# Mutating a nanobody against a CRM domain protein

A proline at the start of a target helix sat in the middle of the binding site, ringed by the binder's aromatic and aliphatic side chains. The target was a CRM domain-containing protein from Pseudomonadota, possibly one domain of a longer chain, and the binder was a nanobody (VHH). All structures and binding effects here were model predictions, and experiments might show something different.

Target sequence: MYTQSGSERHALRSRAHGLKPVVIIGTKGLTPEVVKAIDEALAHHQLIKVKLPPAAEREEDLIEQIADQLKAETVQTVGRIAVLYRPKPEENKR

Starting nanobody: QVQLQESGGGLVQAGGSLRLSCAASGSDGPFFLMGWYRQAPGKQREFVAISLNGLTHYAGSVKGRFTISRDNAKNTVYLQMNSLEPEDTAVYYCNVYEDRTLYWGQGTQVTVSA

Co-folded model of the target and the binder:
């Protein structure tokens, strides 16, 4: 079904343009509360923006690692904004 | 329901080491998120460390001195604390995240004397 994943990512980036960050990773960094907030936002909105910590954090793949553990895809990262996507389970097709 | 039991706290002289353990029960695990917080007298609870499977992250005040690790077969998270300072004195709490719920332990006292 997904021989055109590049086209799907482009559509997700377009949808993300109008979004505001729903979770901010602050100076305290990646806390359990922040992880919970990201997980809940993905469950509710599926496509979200997360604001990354200030430049003190050197791990450029931090958000990608978090997304992988939450079974989400990192659609893009621009500056301090990461766009994450996790589709709903198919159970909602009623 | 997840229940958490911390152990390994105690009294230690500055420069010393302690290893905390936190065993989770009431779920088969493994938990993708396990972590540690601490609360000193008169202060707010403070983040210490988190283990998200292969990812670890530390508060700046403990980086390089503390190491979080886990044993998924035992549903247990550990905190190795080296080069302890009196400022590390606190009750240390473990936590896990499961089914969109954060679970907290009752805490274990760590006291570092000068």
């Amino acid at each position: 079904m997904y021989t055109q994943s590049g086209s799907e990512r482009h559509a997700l980036r377009s949808r993300a343009h109008g979004l505001k960050p729903v979770v901010i990773i602050g100076t305290k960094g990646l806390t359990p509360e922040v992880v919970k907030a990201i997980d809940e936002a993905l469950a509710h909105h599926q496509l979200i923006k997360v604001k990354l910590p200030p430049a003190a954090e050197r791990e450029e793949d931090l958000i990608e690692q978090i997304a992988d553990q939450l079974k989400a895809e990192t659609v893009q990262t621009v500056g301090r904004i990461a766009v994450l996507y996790r589709p709903k389970p198919e159970e909602n097709k009623r | 329901q997840v229940q958490l039991q911390e152990s390994g706290g105690g009294l230690v002289q500055a420069g010393g080491s302690l290893r905390l353990s936190c065993a989770a029960s009431g779920s088969d695990g493994p938990f993708f998120l396990m972590g540690w917080y601490r609360q000193a007298p008169g202060k707010q609870r403070e983040f210490v460390a988190i283990s998200l499977n292969g990812l670890t992250h530390y508060a700046g005040s403990v980086k390089g001195r503390f190491t979080i690790s886990r044993d998924n077969a035992k549903n247990t998270v550990y905190l190795q604390m080296n080069s302890l300072e009196p400022e590390d004195t606190a009750v240390y709490y473990c936590n896990v995240y499961e089914d969109r719920t954060l679970y907290w332990g009752q805490g274990t006292q760590v006291t570092v004397s000068a």

Residues were numbered sequentially along each chain, without an antibody numbering scheme, making that proline the target's Pro32. Each mutant was built on the parent, the best nanobody up to that point.

## 1. Tyr97 to Gln

Tyr97 in CDR3 lay against the target's Lys36 and Asp39 and hydrogen-bonded to Asp39. Scored against the target, the Gln mutant showed a predicted loss in affinity and was set aside. It could not be placed reliably on the target. Glutamine can donate a hydrogen bond, but probably could not replace the reach and flat packing surface of the ring.

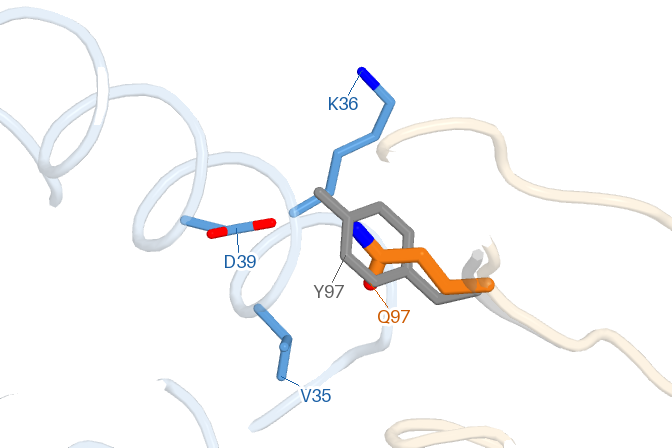
Tyr97 to Gln, laid onto the parent's pose, with the old side chain gray, the new one orange, and target Val35, Lys36 and Asp39 blue. Throughout, dashed lines are the polar contacts of just the one model drawn; a bond that most other predictions lack is treated as absent in the text.

## 2. Leu33 to Phe

The binder's Leu33, in CDR1, touched the target's Pro32 and Val35. After the mutation to Phe, the modelled interface was plausibly less stable, and Leu stayed. No dependable pose emerged. Both side chains are hydrophobic, so the larger, rigid ring may have been the wrong shape for this spot.

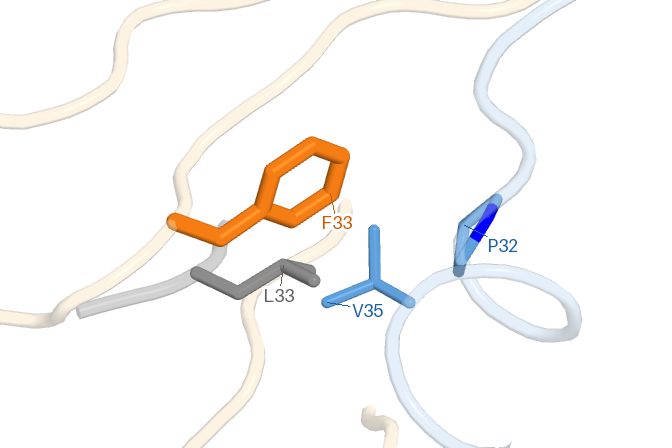
Leu33 to Phe beside target Pro32 and Val35.

## 3. Leu33 to Ala

The same leucine, resting on target Pro32 and Val35, was shortened to Ala. Following this mutation, the complex showed impaired predicted binding, and the parent was kept. The new contacts were uncertain, but a methyl group probably left a gap. Together with the Phe mutant, this suggested a space suited to leucine's size and shape.

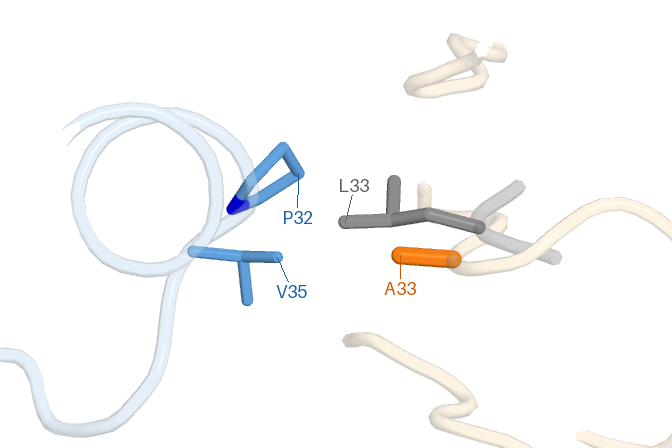
Leu33 to Ala beside target Pro32 and Val35.

## 4. Asn95 to Tyr

Asn95 in CDR3 leaned on the target's Pro32. With the parent as the baseline, Tyr raised the computed affinity and was carried forward. Tyr95 touched the same proline and gained no new partner. Aromatic rings stack well against proline, so it plausibly made more of that contact than the small polar amide had.

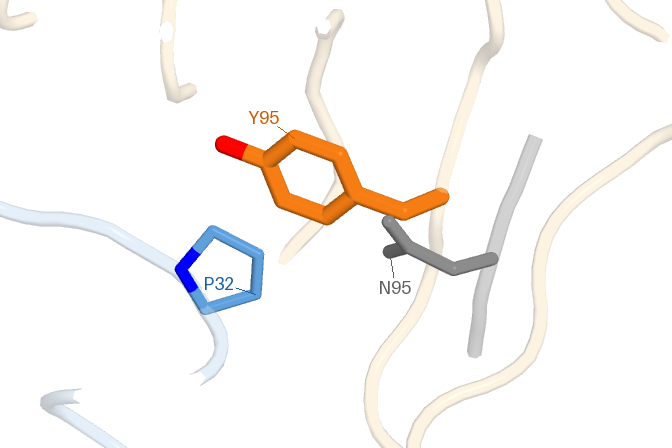
Asn95 to Tyr next to target Pro32.

## 5. Gly54 to Arg

Gly54 in CDR2 only grazed the target's Gln65. The Arg mutant showed essentially no change in predicted affinity, and the parent retained Gly. Arg54 also just brushed Gln65, suggesting that its long side chain stayed mostly in solvent.

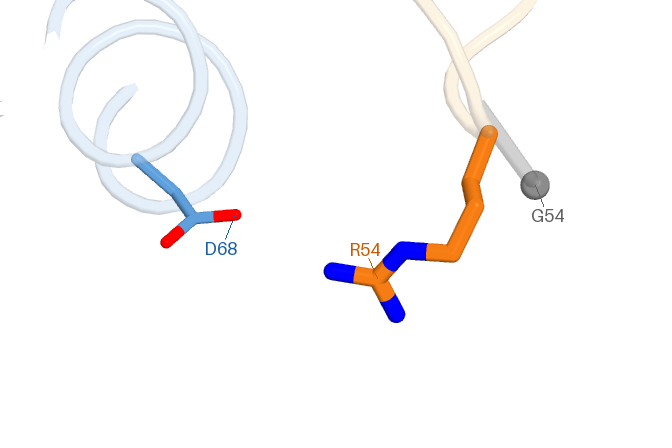
Gly54 to Arg, shown with target Asp68.

## 6. Leu102 to Arg

Leu102 in CDR3 lay across the target's Pro32, Glu33 and Lys36. With Arg there, the interface was predicted to be far less stable, and the mutant was dropped. Its bound arrangement was unresolved. Although Glu33 offered an opposite charge, arginine probably sacrificed compact nonpolar packing and brought a positive charge close to Lys36.

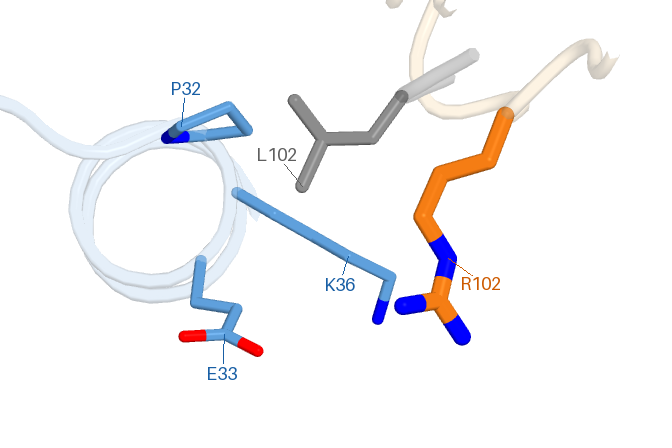
Leu102 to Arg with target Pro32, Glu33 and Lys36.

## 7. Asp28 to Ser

The binder's Asp28, in CDR1, had no consistent contact with the target. Following its mutation to Ser, modelled binding was about the same, so Asp remained. Ser28 found no steady partner either, which probably explained why removing the charge mattered so little.

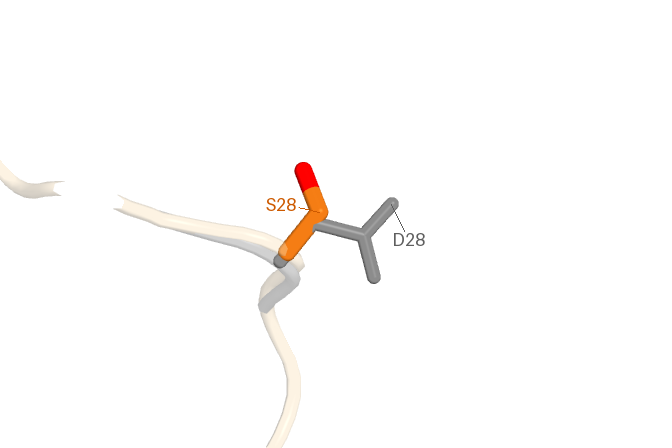
Asp28 to Ser, with the parent laid onto the mutant's pose and no target residue near enough to draw.

## 8. Ile50 to Val

Ile50 in CDR2, which had touched target Pro32 in the starting model, rested on target Leu30 in this parent. Relative to that baseline, Val lowered the predicted affinity and was not kept. The model gave no trustworthy placement. Valine is one carbon smaller and may have fallen short of Leu30.

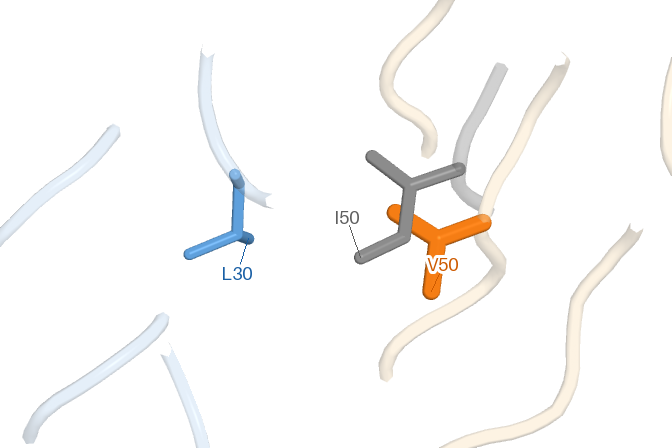
Ile50 to Val near target Leu30.

## 9. Leu33 to Arg, Leu55 to Ile, Tyr97 to His and Leu102 to Val

In the parent, Leu33 touched target Val35, and Leu55 in CDR2 met target Leu62 and Gln65. Tyr97 lay on target Lys36 and Asp39, hydrogen-bonding to the latter, while Leu102 covered target Pro32, Glu33 and Lys36. The combined mutant showed a large loss in computed affinity and was discarded. Its contacts could not be assigned, and no single mutation could be blamed. A charge beside Val35, altered branching at 55 and shorter side chains at 97 and 102 could all have contributed.

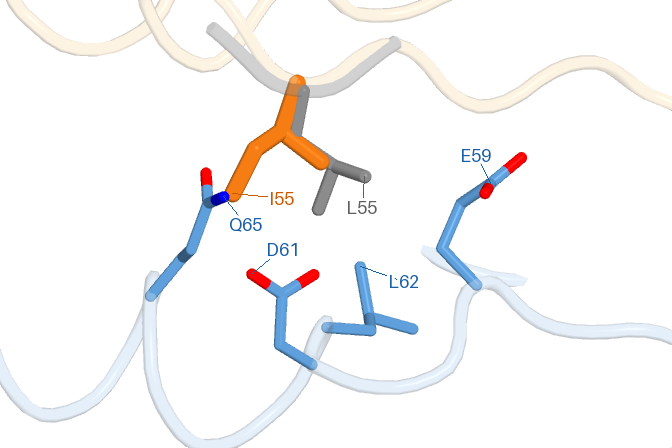
Leu55 to Ile, laid onto the parent's pose, with target Glu59, Asp61, Leu62 and Gln65.

## 10. Tyr95 to His

Tyr95 sat against the target's Pro32. After the mutation to His, the modelled interface was plausibly less stable, and Tyr stayed. The mutant settled into no convincing pose. Histidine, like the original asparagine, is smaller and more polar than tyrosine, so both results fitted a preference for a broad ring over the proline.

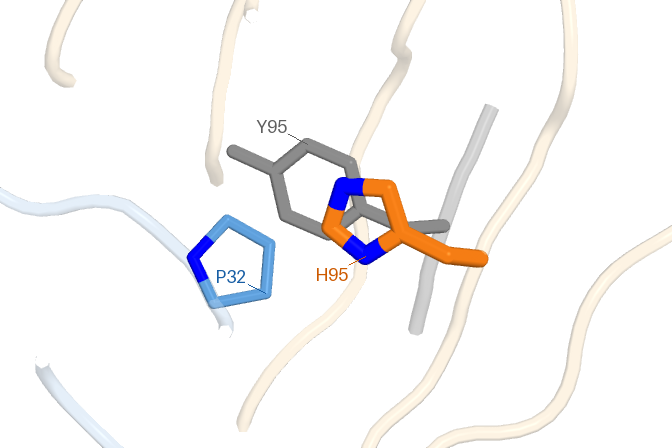
Tyr95 to His next to target Pro32.

## 11. Phe32 to Leu, Ile50 to Arg, Tyr95 to Phe and Leu102 to Pro

The binder's Phe32, in CDR1, touched target Gln69, and Ile50 touched target Leu30. Tyr95 and Leu102 both met target Pro32, with Leu102 also reaching target Glu33 and Lys36. Following these mutations, predicted binding was severely impaired, and none was kept. There was no reliable structure to interpret. Arg50 may have put a charge into nonpolar packing, and Pro102 may have distorted the CDR3 backbone. The milder changes at 32 and 95 could not be judged separately.

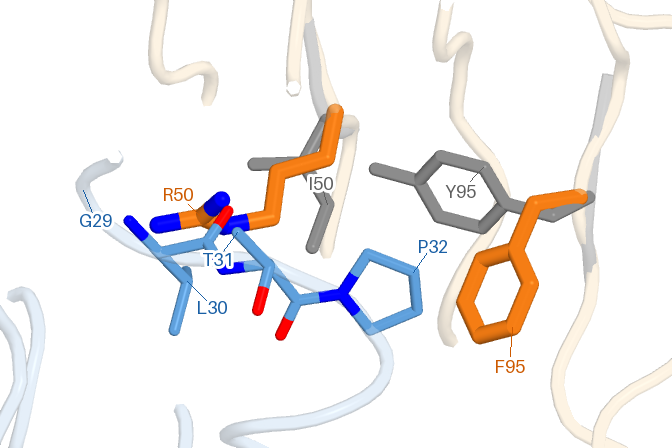
Ile50 to Arg and Tyr95 to Phe, laid onto the parent's pose, with target Gly29, Leu30, Thr31 and Pro32.

## 12. Arg100 to Tyr

Arg100 in CDR3 hydrogen-bonded through its backbone to target Lys36, and in the starting model it had lain near target Arg86. Compared with the parent, Tyr raised the predicted affinity, and this mutant became the new parent. Tyr100 kept the backbone bond and added packing against the target's Asp39, Glu40 and Ala43. Covering more of that helix probably helped, as perhaps did removing a positive charge near Arg86.

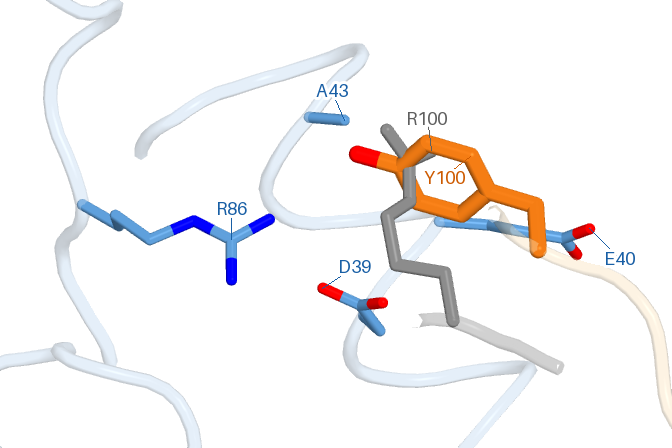
Arg100 to Tyr with target Asp39, Glu40, Ala43 and Arg86.

## 13. Tyr97 to Leu

Tyr97 still rested on target Lys36 and Asp39, with its hydrogen bond to Asp39. The Leu mutant showed a large predicted loss in affinity and was rejected. Leu97 kept the Lys36 contact but lost both the packing and the bond with Asp39. Since polar Gln had also fallen short, the position seemed to need the ring and its hydroxyl together.

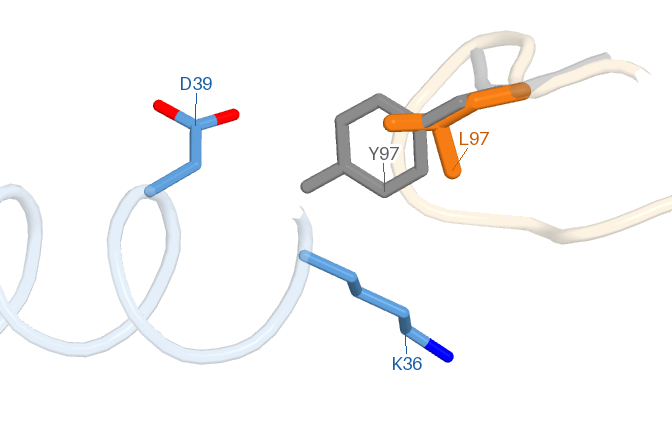
Tyr97 to Leu beside target Lys36 and Asp39.

## 14. Ile50 to Ser

Ile50, still against target Leu30, was changed to Ser. The resulting interface was expected to be far less stable, and the parent stood. The model could not position this mutant with confidence. Serine is smaller and more polar than valine, and its steeper loss was consistent with a need for hydrophobic bulk here.

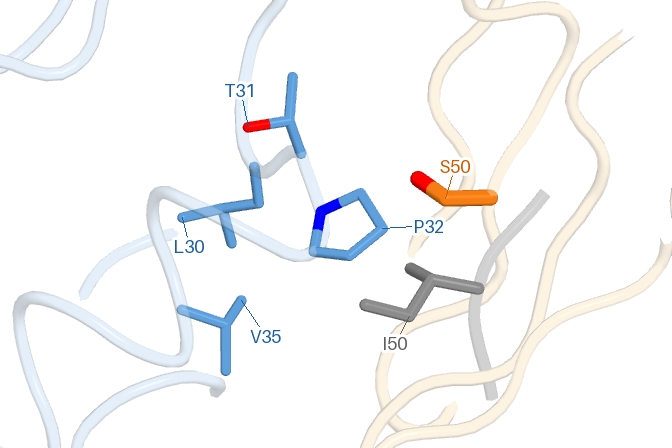
Ile50 to Ser with target Leu30, Thr31, Pro32 and Val35.

## 15. Tyr100 to His

Tyr100 made its backbone bond to target Lys36 and lay over target Asp39, Glu40 and Ala43. Following the mutation to His, the complex showed impaired computed binding, so Tyr was retained. His100 only skimmed Lys36 and Asp39, and the backbone bond was gone. The smaller ring probably could not span the helix surface or hold the loop as closely.

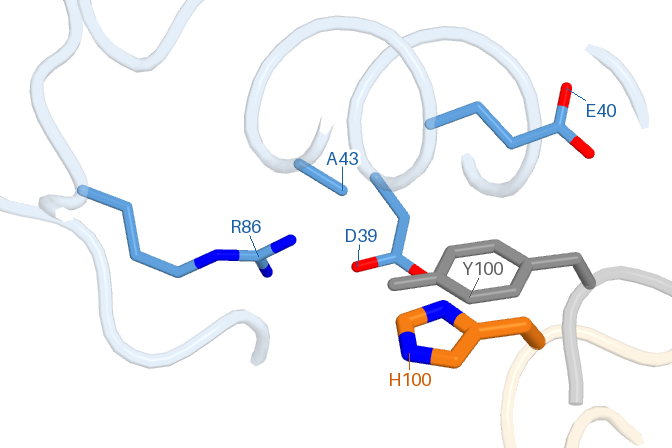
Tyr100 to His with target Asp39, Glu40, Ala43 and Arg86.

## 16. Ile50 to Leu, Leu52 to Phe, Gly54 to Arg and His57 to Asn

These mutations all lay in CDR2. Ile50 and His57 touched target Leu30, Leu52 met target Val35, Ile66 and Gln69, and Gly54 grazed Gln69. With the parent as the baseline, the set raised the predicted affinity, and all four were carried forward.

Leu50 reached target Leu30, Thr31 and Pro32, while Phe52 added Leu30 to that position's earlier partners. Arg54 lay against target Gln65 and bonded to it through its own backbone, and Asn57 hydrogen-bonded to the backbone of target Lys28 and Leu30. Elsewhere, the binder's Phe32 regained contact with target Gln69, Asn53 bonded to target Gln65 and Leu55 reached target Glu59, while Leu102 lost target Glu33.

CDR2 appeared to fit more closely across the target's loop and neighbouring helix, but no single mutation could take the credit. Arg54 alone had been neutral in an earlier parent.

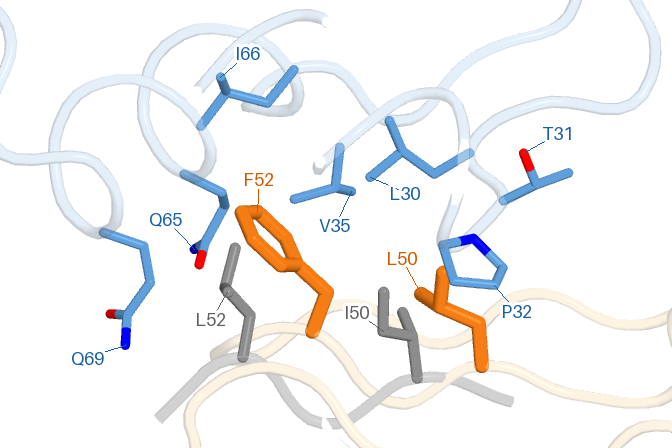
Leu52 to Phe and Ile50 to Leu with target Leu30, Thr31, Pro32, Val35, Gln65, Ile66 and Gln69.

## The final design

Mutant 16 was the best overall, with a confidently modelled interface and far better predicted binding than the start. It carried Ile50 to Leu, Leu52 to Phe, Gly54 to Arg, His57 to Asn, Asn95 to Tyr and Arg100 to Tyr.

Final nanobody: QVQLQESGGGLVQAGGSLRLSCAASGSDGPFFLMGWYRQAPGKQREFVALSFNRLTNYAGSVKGRFTISRDNAKNTVYLQMNSLEPEDTAVYYCYVYEDYTLYWGQGTQVTVSA

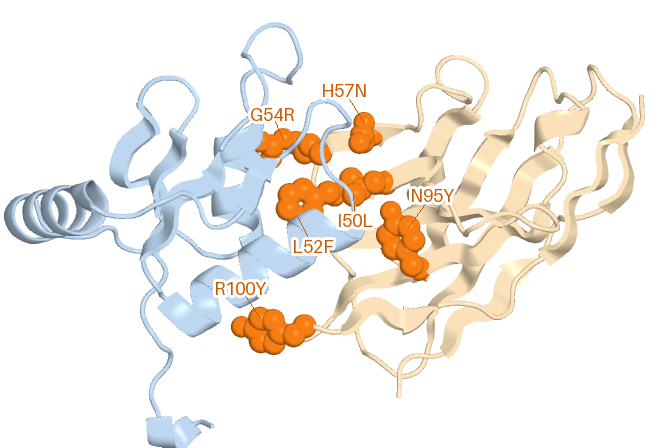
The final complex, with the target pale blue, the binder pale orange and side chains that differ from the start as orange spheres.

## What this target wanted from a binder

The predictions favored a close-fitting, largely nonpolar cradle around the target's Pro32, with tyrosine at binder position 95 and leucines at 33 and 102. The framework's Tyr37 and Phe47 completed it, though neither was varied. Further along that helix, they favored tyrosine at 97, bonded to target Asp39, and at 100, which covered target Asp39, Glu40 and Ala43 and in the final model also bonded to target Arg86.

In CDR2, they favored a full-sized aliphatic side chain, Ile or Leu, at 50 against target Leu30. Phe52 in the hydrophobic patch, Arg54 at target Gln65 and Asn57 on the target's loop backbone were supported only as a group with Leu50.

The predictions argued against shrinking binder positions 33 or 50, putting Phe at 33, placing Arg at 102, or trading the tyrosines at 95, 97 and 100 for smaller side chains. Lone charge changes at 28 and 54, where the binder made little or no contact, left predicted binding about the same.